The target is a response regulator transcription factor from Brevundimonas: MAVADLDEEDRPALTPRERDVVRWTAQGLTTRDMGALMGISPHTVGEHLKNIRRKLGTQNSAHTIAVAYRCGELTID

The starting antibody Fv, numbered sequentially along each chain (H: for heavy, L: for light, no prefix for the target): VH: DVQLQESGPGLVKPSQSLSLTCSVTGYSITSGHHWSWIRQFPGNKLEWMGYISSRGRTRFNPSLKSRFSITRDTSKNQFFLKLNSVTTEDTATYYCTRLKKYTLEFDFWGQGTSVTVSS VL: DIQLTQTTSSLSASLGDRVTISCRASQDIRNNVNWYQQKPDGTVKLLIYYASILQSGVPSRFTASGSGRDYSLAISNLEQEDIATYFCQQDLRYPFTFGGGTKLEIK

Structure prediction before any mutation:
């Protein structure tokens, strides 16, 4: 659904773990769920989420997911 | 604080080219956001014209066809509008704006400059 | 292209009132809508982005909401400085498009 695409040169520099966190957030997983999957605390997942929001310029999870689709970090099957 | 200011002629004759400058202070135009032109016609209708990215790539509103270009001078921290073959329908107030890179809102606007196309 | 319709082109209210300005999109825009204030001197500032997020420095008496095709901006406790024209704008698809504006007058 993200149809206002970005120039390839402008793609965000998300780390592989940050991409996983974005994808799992879009799937509805909680920070506790993600922490269990990653072997880290929910607090540390929260720090990944803060870094993702800083990199994308977003203020909440819904906005982050919308921008991630625009950036091609998430795709619709 | 980020400030944008438009400059250029206020009157242009039909069939000529319109050229405007946007001078940016408080943020480098190469630092990661897009730099855009928006115009407002008599009657208040706003039209996004296009942007130039922080790396110099451009995207244009298809409604302008090939008449419109955006360029920049990074050493002066300025970007430019050129609109060819103007008609009276190009009479408008022209704004330069910053377009946020990923979230795509226009968060800083110049004061606007009025341009009349008249013989 | 996505069209945005602000059916009310002008409205008049008293100081201290609450007003609501509507914006309807020609298709679902999934909260990809921003709101701008244009003062009578022509200056424009961003108020709200992504349907409901308040821009830094904007008074909290500005709020916004909506979903799907239907969005609104509300202004509480109207002040003289709120005399302006208010525009919605979508950023879901290129080209970006704007509503026709709603002019607020205070009597």
């Amino acid at each position: 659904m993200a149809v206002a695409d970005l120039d390839e040169e402008d793609r965000p520099a998300l780390t592989p773990r940050e991409r996983d966190v974005v994808r799992w957030t879009a799937q509805g997983l909680t920070t506790r769920d993600m922490g269990a999957l990653m072997g880290i605390s929910p607090h540390t997942v929260g720090e990944h989420l803060k870094n993702i929001r800083r990199k994308l310029g977003t203020q909440n999870s819904a906005h982050t997911i919308a921008v991630a689709y625009r950036c091609g970090e998430l795709t619709i099957d | 604080d980020v400030q944008l200011q438009e400059s250029g002629p206020g009157l242009v004759k039909p069939s000529q080219s319109l050229s405007l400058t946007c001078s940016v202070t408080g943020y480098s135009i190469t630092s990661g956001h897009h730099w855009s032109w928006i115009r407002q016609f008599p009657g208040n209708k706003l039209e996004w014209m296009g942007y130039i990215s922080s790396r110099g790539r451009t995207r244009f509103n298809p409604s302008l066809k090939s008449r419109f270009s955006i360029t920049r001078d990074t050493s002066k921290n300025q970007f430019f509008l050129k609109l060819n073959s103007v008609t009276t329908e190009d009479t408008a107030t022209y704004y330069c704006t910053r377009l946020k890179k990923y979230t795509l809102e226009f968060d800083f606007w110049g004061q606007g400059t009025s341009v009349t196309v008249s013989s | 292209d996505i069209q945005l319709t602000q059916t009310t082109s002008s409205l008049s209210a008293s100081l201290g009132d609450r007003v609501t300005i509507s914006c309807r999109a020609s298709q679902d825009i999934r909260n990809n809508v921003n709101w701008y204030q244009q003062k009578p001197d022509g200056t424009v500032k961003l108020l709200i982005y992504y349907a409901s997020i308040l821009q830094s420095g904007v008074p909290s008496r500005f709020t916004a909401s909506g979903s799907g095709r239907d969005y609104s901006l509300a202004i509480s406790n109207l002040e003289q400085e709120d005399i302006a024209t208010y525009f919605c704008q979508q950023d879901l698809r290129y080209p970006f498009t704007f509503g026709g504006g709603t002019k607020l007058e205070i009597k």

Nothing here is measured: all structures and outcomes are computed predictions.

Problem: L:Y50 in CDR-L2 rests on the helical residues A62, H63 and A66, and L:R93 in CDR-L3 touches V3. What do L:Y50F and L:R93F do?

Solution: The candidate is a better predicted binder and becomes the template. L:F50 keeps the same contacts without a hydroxyl, while L:F93 spreads across M1, A2 and V3. A ring probably suits this nonpolar N-terminal stretch better than arginine does.

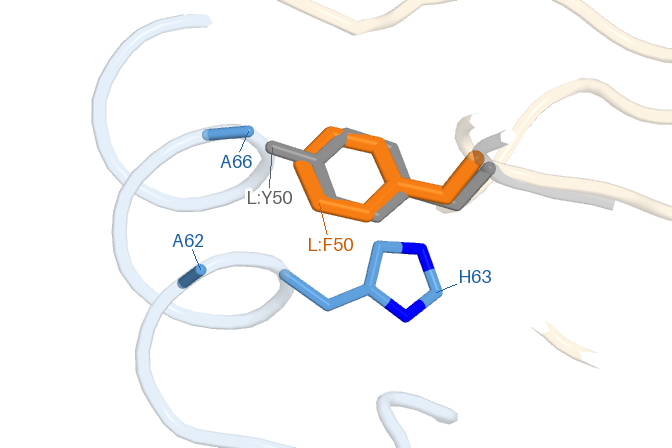
L:Y50F beside A62, H63 and A66, with the old side chain gray, the new one orange and the target blue. Dashes in these pictures mark polar contacts in a single prediction; the text counts only contacts that most of the models share.

Problem: H:Y102 in CDR-H3 lies against L6, P12, L56 and C71 and hydrogen-bonds to D10 and R70. L:L92 pairs backbones with A4. How do H:Y102R and L:L92I fare?

Solution: The predicted effect is negative. L:I92 keeps the pairing, and H:R102 adds a bond to the K55 backbone but loses C71. A charge may sit poorly in this largely nonpolar pocket.

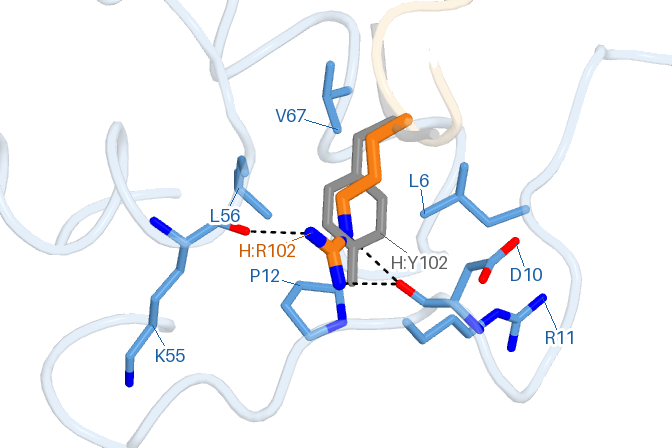
H:Y102R among L6, D10, P12, K55 and L56.

Problem: The framework residue L:Y49 leans on Q59 and H63, L:L92 bonds to A4, and L:F93 covers M1 to V3. What follows from L:Y49R, L:L92A and L:F93E?

Solution: This is a poorer predicted binder. L:R49 hydrogen-bonds to G57 and Q59, but L:A92 loses the A4 bond and L:E93 touches only A2. A looser hold on the N-terminus may outweigh the new bonds.

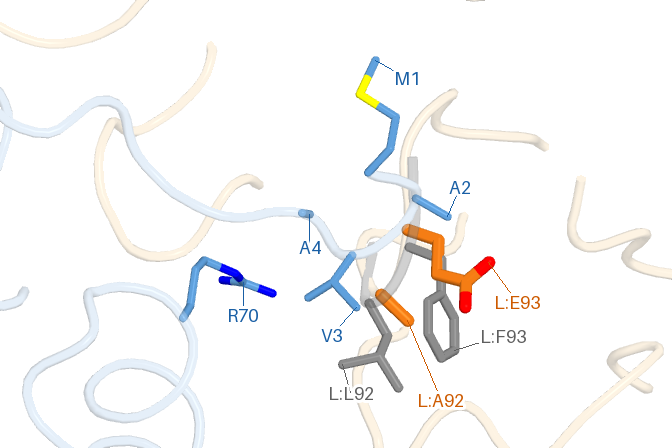
L:F93E and L:L92A near M1 to A4 and R70.

Problem: H:T103 in CDR-H3 touches H63, while L:Y94 in CDR-L3 pairs backbones with A2 and rests on A4. What about H:T103L with L:Y94H?

Solution: The predicted effect is strongly negative. L:H94 preserves its contacts, but H:L103 moves onto A66, V67 and R70, and H:Y102 loses its backbone bond to R70. The larger side chain may push the loop out of position.

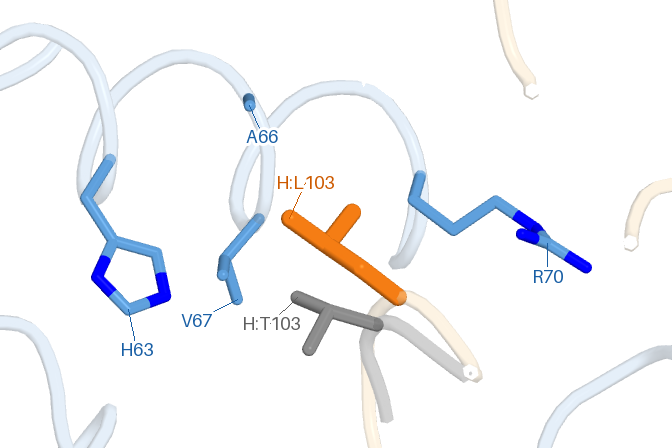
H:T103L by H63, A66, V67 and R70, with the old binder laid onto the new pose.

Problem: L:I53 in CDR-L2 sits against Q59 and H63, and L:F93 against M1 to V3. How does the design respond to L:I53Y and L:F93Y?

Solution: It becomes a poorer predicted binder. L:Y93 covers the same residues, while L:Y53 leaves its old partners and hydrogen-bonds to N60. The ring may be too large for the isoleucine's place.

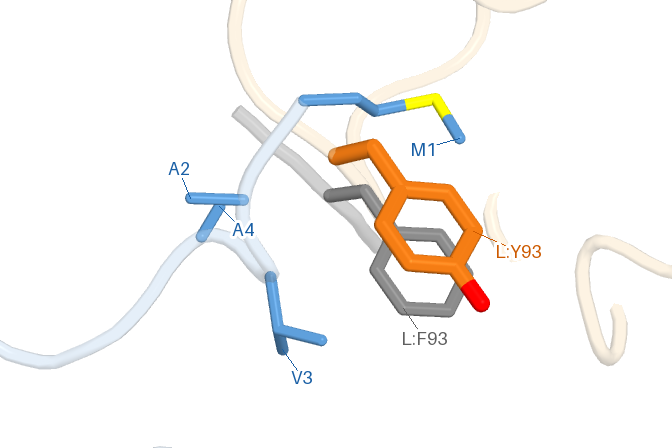
L:F93Y alongside M1, A2, V3 and A4.

Problem: H:Y102 occupies the pocket by L6 and L56, and nearby H:L104 leans on R70. What happens with H:Y102D and H:L104Q?

Solution: The result is a far poorer predicted binder, with no reliable placement on the target. Putting a short, charged side chain among leucines is a plausible cost, though H:L104Q may contribute.

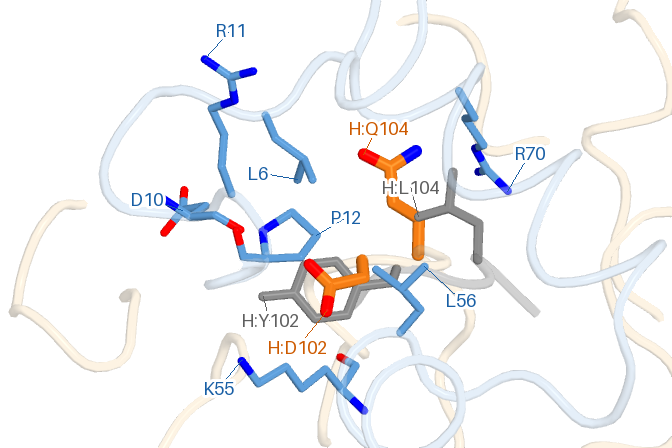
H:Y102D and H:L104Q with L6, P12, L56 and R70.

Problem: H:R55 in CDR-H2 touches E9 and forms a salt bridge with D10, H:Y102 fills its pocket, and L:Y94 meets A2 and A4. Where do H:R55Q, H:Y102I and L:Y94R lead?

Solution: Together they have a large negative predicted effect, and the binding geometry is uncertain. Losing a charge pair and two rings probably removes too much support, but the mutations cannot be judged separately.

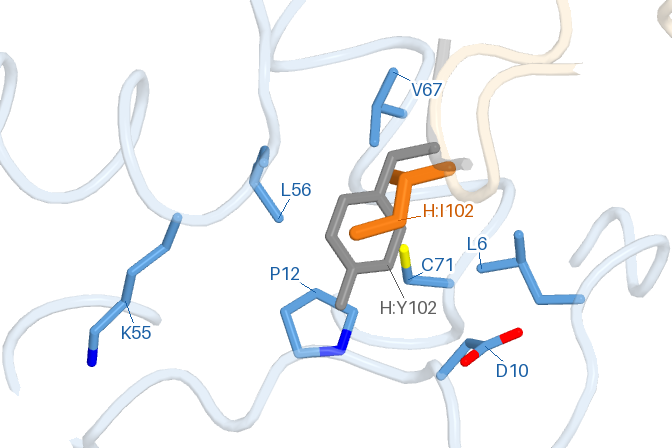
H:Y102I near L6, P12, L56 and C71.

Problem: L:Y49 covers Q59 and H63, and L:F50 covers A62, H63 and A66. What is the effect of L:Y49R with L:F50L?

Solution: The candidate is a much poorer predicted binder, and its contacts cannot be trusted. The surface around H63 may need the broad faces of aromatic rings.

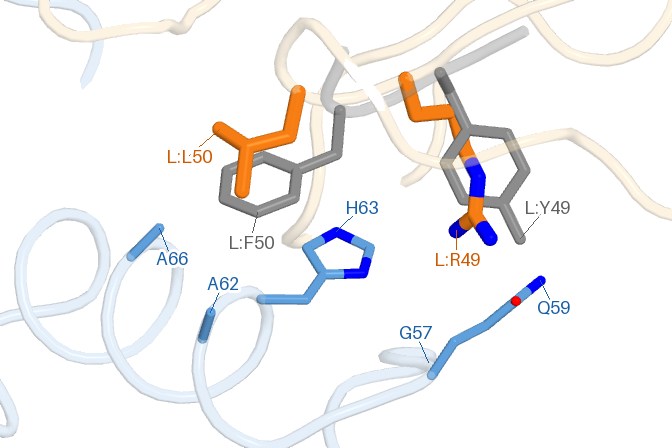
L:F50L and L:Y49R beside Q59, A62, H63 and A66.

Problem: H:R57 in CDR-H2 forms a salt bridge with E9, and L:F50 lies along the H63 helix. What do H:R57L and L:F50Q bring?

Solution: Their predicted effect is strongly negative. H:L57 touches D7 in place of the bridge, and L:Q50 keeps only H63. Both look mismatched, with a nonpolar group facing acids and a polar one facing alanines.

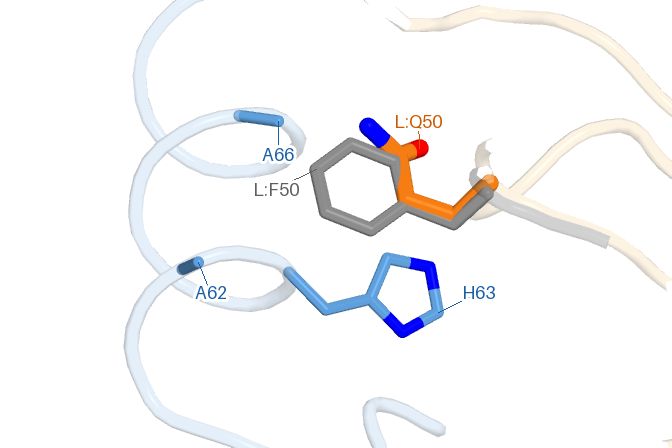
L:F50Q next to A62, H63 and A66.

Problem: H:S53 in CDR-H2 has no consistent partner, H:R55 engages E9 and D10, and L:L92 bonds to A4. How do H:S53N, H:R55V and L:L92W turn out?

Solution: They yield a poorer predicted binder. H:N53 hydrogen-bonds to E9 and D10, and L:W92 reaches R70. However, H:V55 cannot form the D10 salt bridge and the backbone bonds to A2 and A4 disappear, which probably costs more.

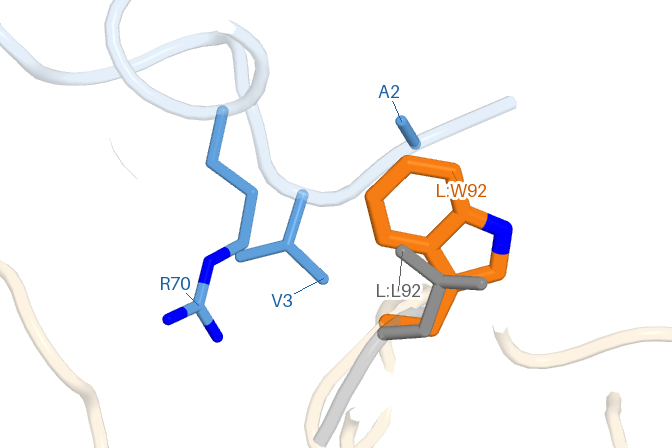
L:L92W with A2, V3 and R70.

Problem: L:I53 touches Q59 and H63, while L:D91 in CDR-L3 holds R70 by a salt bridge and a backbone hydrogen bond. What comes of L:I53L and L:D91Y?

Solution: The predicted effect is about neutral, and the template stays. L:L53 keeps the same partners, whereas L:Y91 releases R70 and only grazes A4. The contacts do not explain why that loss is tolerated.

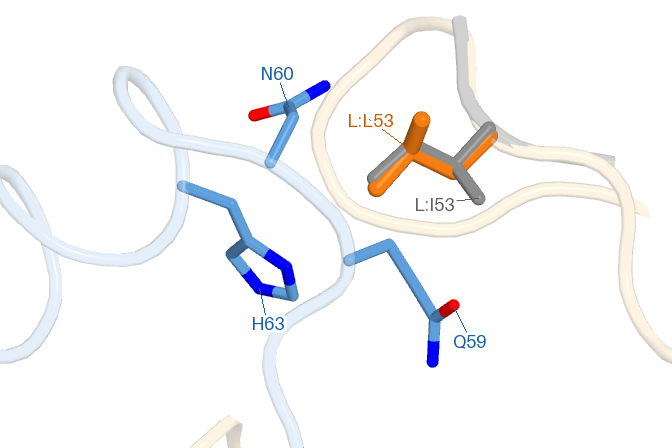
L:I53L near Q59, N60 and H63.

Problem: H:Y102 sits among L6, P12, L56 and C71, and L:Y94 pairs backbones with A2. What if they are mutated as H:Y102S and L:Y94P?

Solution: A far poorer predicted binder results, without a well-defined complex. Serine probably leaves the pocket empty, and proline, which lacks a backbone NH, may disrupt the pairing.

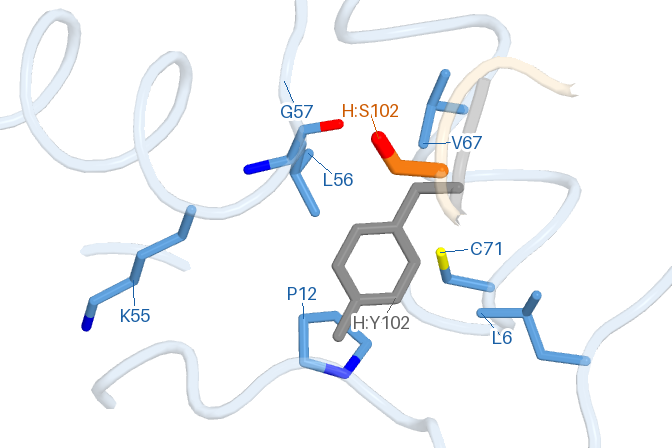
H:Y102S by L6, P12, L56 and C71, with the candidate laid onto the template's pose.

Problem: H:R55 engages E9 and D10, H:L104 touches R70, and L:Y49 covers Q59 and H63. How do H:R55K, H:L104E and L:Y49R compare with the template?

Solution: The predicted effect is large and negative. H:E104 gains a salt bridge with R70, but H:K55 and L:R49 only brush the target, and L:L92 loses its A4 bond. The new charge pair apparently cannot offset these losses.

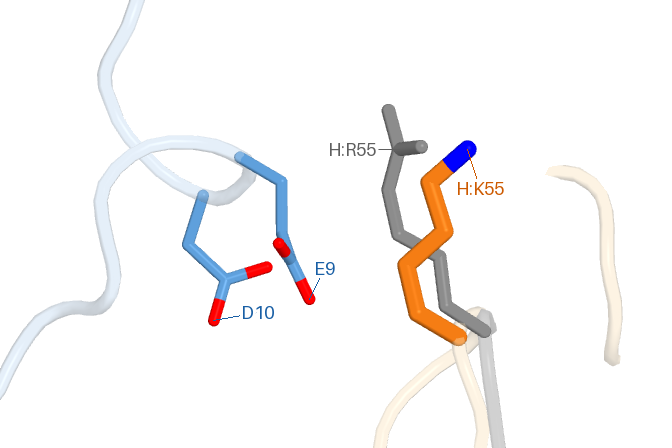
H:R55K beside E9 and D10.

Problem: In CDR-L1, L:R30 makes no lasting contact and L:N32 hydrogen-bonds to R70. In CDR-L3, L:L92 pairs with A4. What do L:R30Y, L:N32F and L:L92S change?

Solution: The predicted effect is positive, and all three mutations enter the template. L:F32 lies against A66 and R70, L:S92 keeps the pairing, and H:T103 regains a backbone bond to R70. Since L:Y30 has no regular partner, the packing of L:F32 is a plausible explanation, though it is not tested alone.

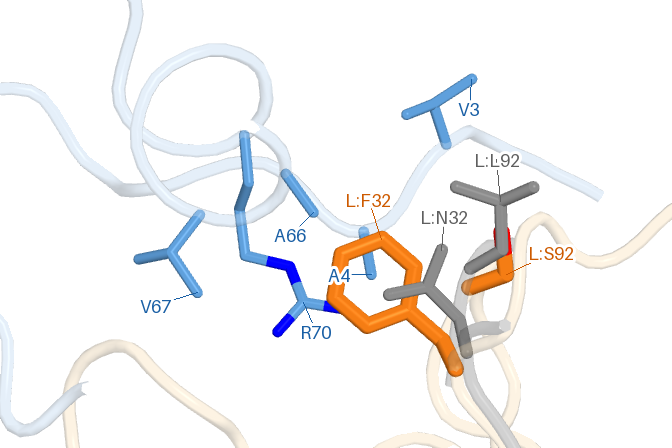
L:L92S and L:N32F near V3, A4, A66 and R70.

Problem: H:S53 now hydrogen-bonds to E9, and L:S92 pairs backbones with A4. What happens with H:S53N and L:S92M?

Solution: This candidate is a better predicted binder and takes over as the template. H:N53 bonds to D7 and E9, and H:Y51 also engages D7. H:Y102 shifts toward A13, giving up P12 and its D10 bond. L:M92 reaches V3 and R70 while keeping the A4 bond, perhaps because methionine can bend where tryptophan cannot.

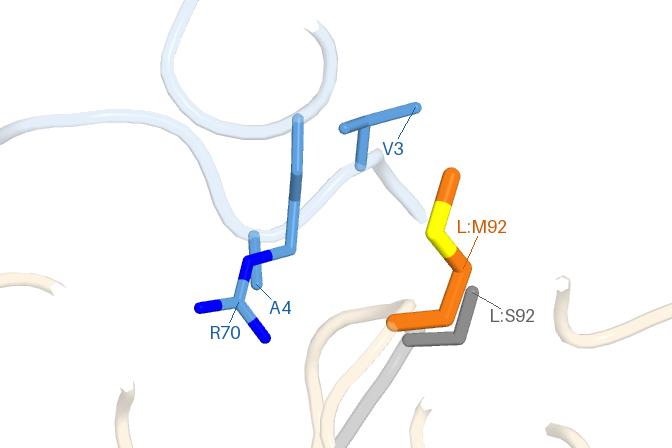
L:S92M with V3, A4 and R70.

Problem: H:Y102 now touches L6, A13 and L56, with a backbone bond to R70, and L:I53 still meets Q59 and H63. How do H:Y102F and L:I53L fare?

Solution: They make a poorer predicted binder. H:F102 trades A13 for R11 and P12, and L:L53 keeps its partners, although L:Y49 loses a hydrogen bond to Q59. The earlier neutral candidate containing L:I53L hints that the missing hydroxyl matters, but the contacts do not show why.

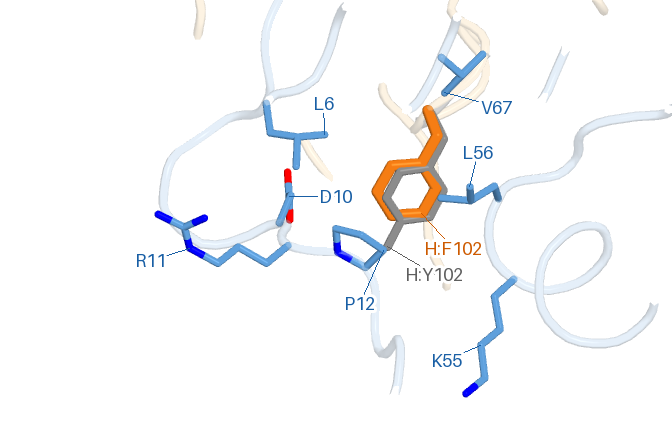
H:Y102F among L6, R11, P12 and L56.

The best design carries H:S53N, L:R30Y, L:N32F, L:Y50F, L:L92M and L:R93F, and is a far better predicted binder than the start: VH: DVQLQESGPGLVKPSQSLSLTCSVTGYSITSGHHWSWIRQFPGNKLEWMGYINSRGRTRFNPSLKSRFSITRDTSKNQFFLKLNSVTTEDTATYYCTRLKKYTLEFDFWGQGTSVTVSS VL: DIQLTQTTSSLSASLGDRVTISCRASQDIYNFVNWYQQKPDGTVKLLIYFASILQSGVPSRFTASGSGRDYSLAISNLEQEDIATYFCQQDMFYPFTFGGGTKLEIK

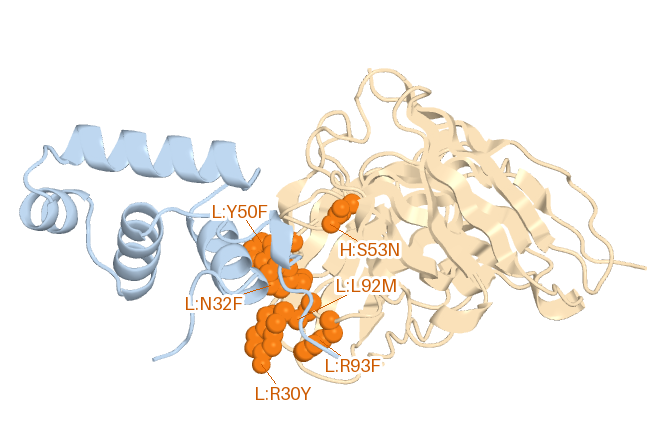
The whole final complex, with the target pale blue, the binder pale orange and side chains that differ from the start as orange spheres.

The predictions favor aromatic rings on this target's nonpolar surfaces: H:Y102 by L6 and L56, L:Y49 and L:F50 around H63, L:F32 against A66 and R70, and L:F93 over M1 to V3. They also favor backbone pairing with the N-terminus through L:M92 and L:Y94, a small H:T103, and aliphatic side chains at L:I53 and H:L104. The acidic D7, E9 and D10 are best met by hydrogen-bond donors and positive charges, such as H:N53, H:R55, H:R57, H:R59 and H:K101.

Because the mutations come in groups, advice on any one position is an inference. Even so, the predictions argue against replacing H:Y102, swapping the light chain's contact rings for charged or polar side chains, removing the CDR-H2 arginines, or adding bulk that breaks backbone hydrogen bonds.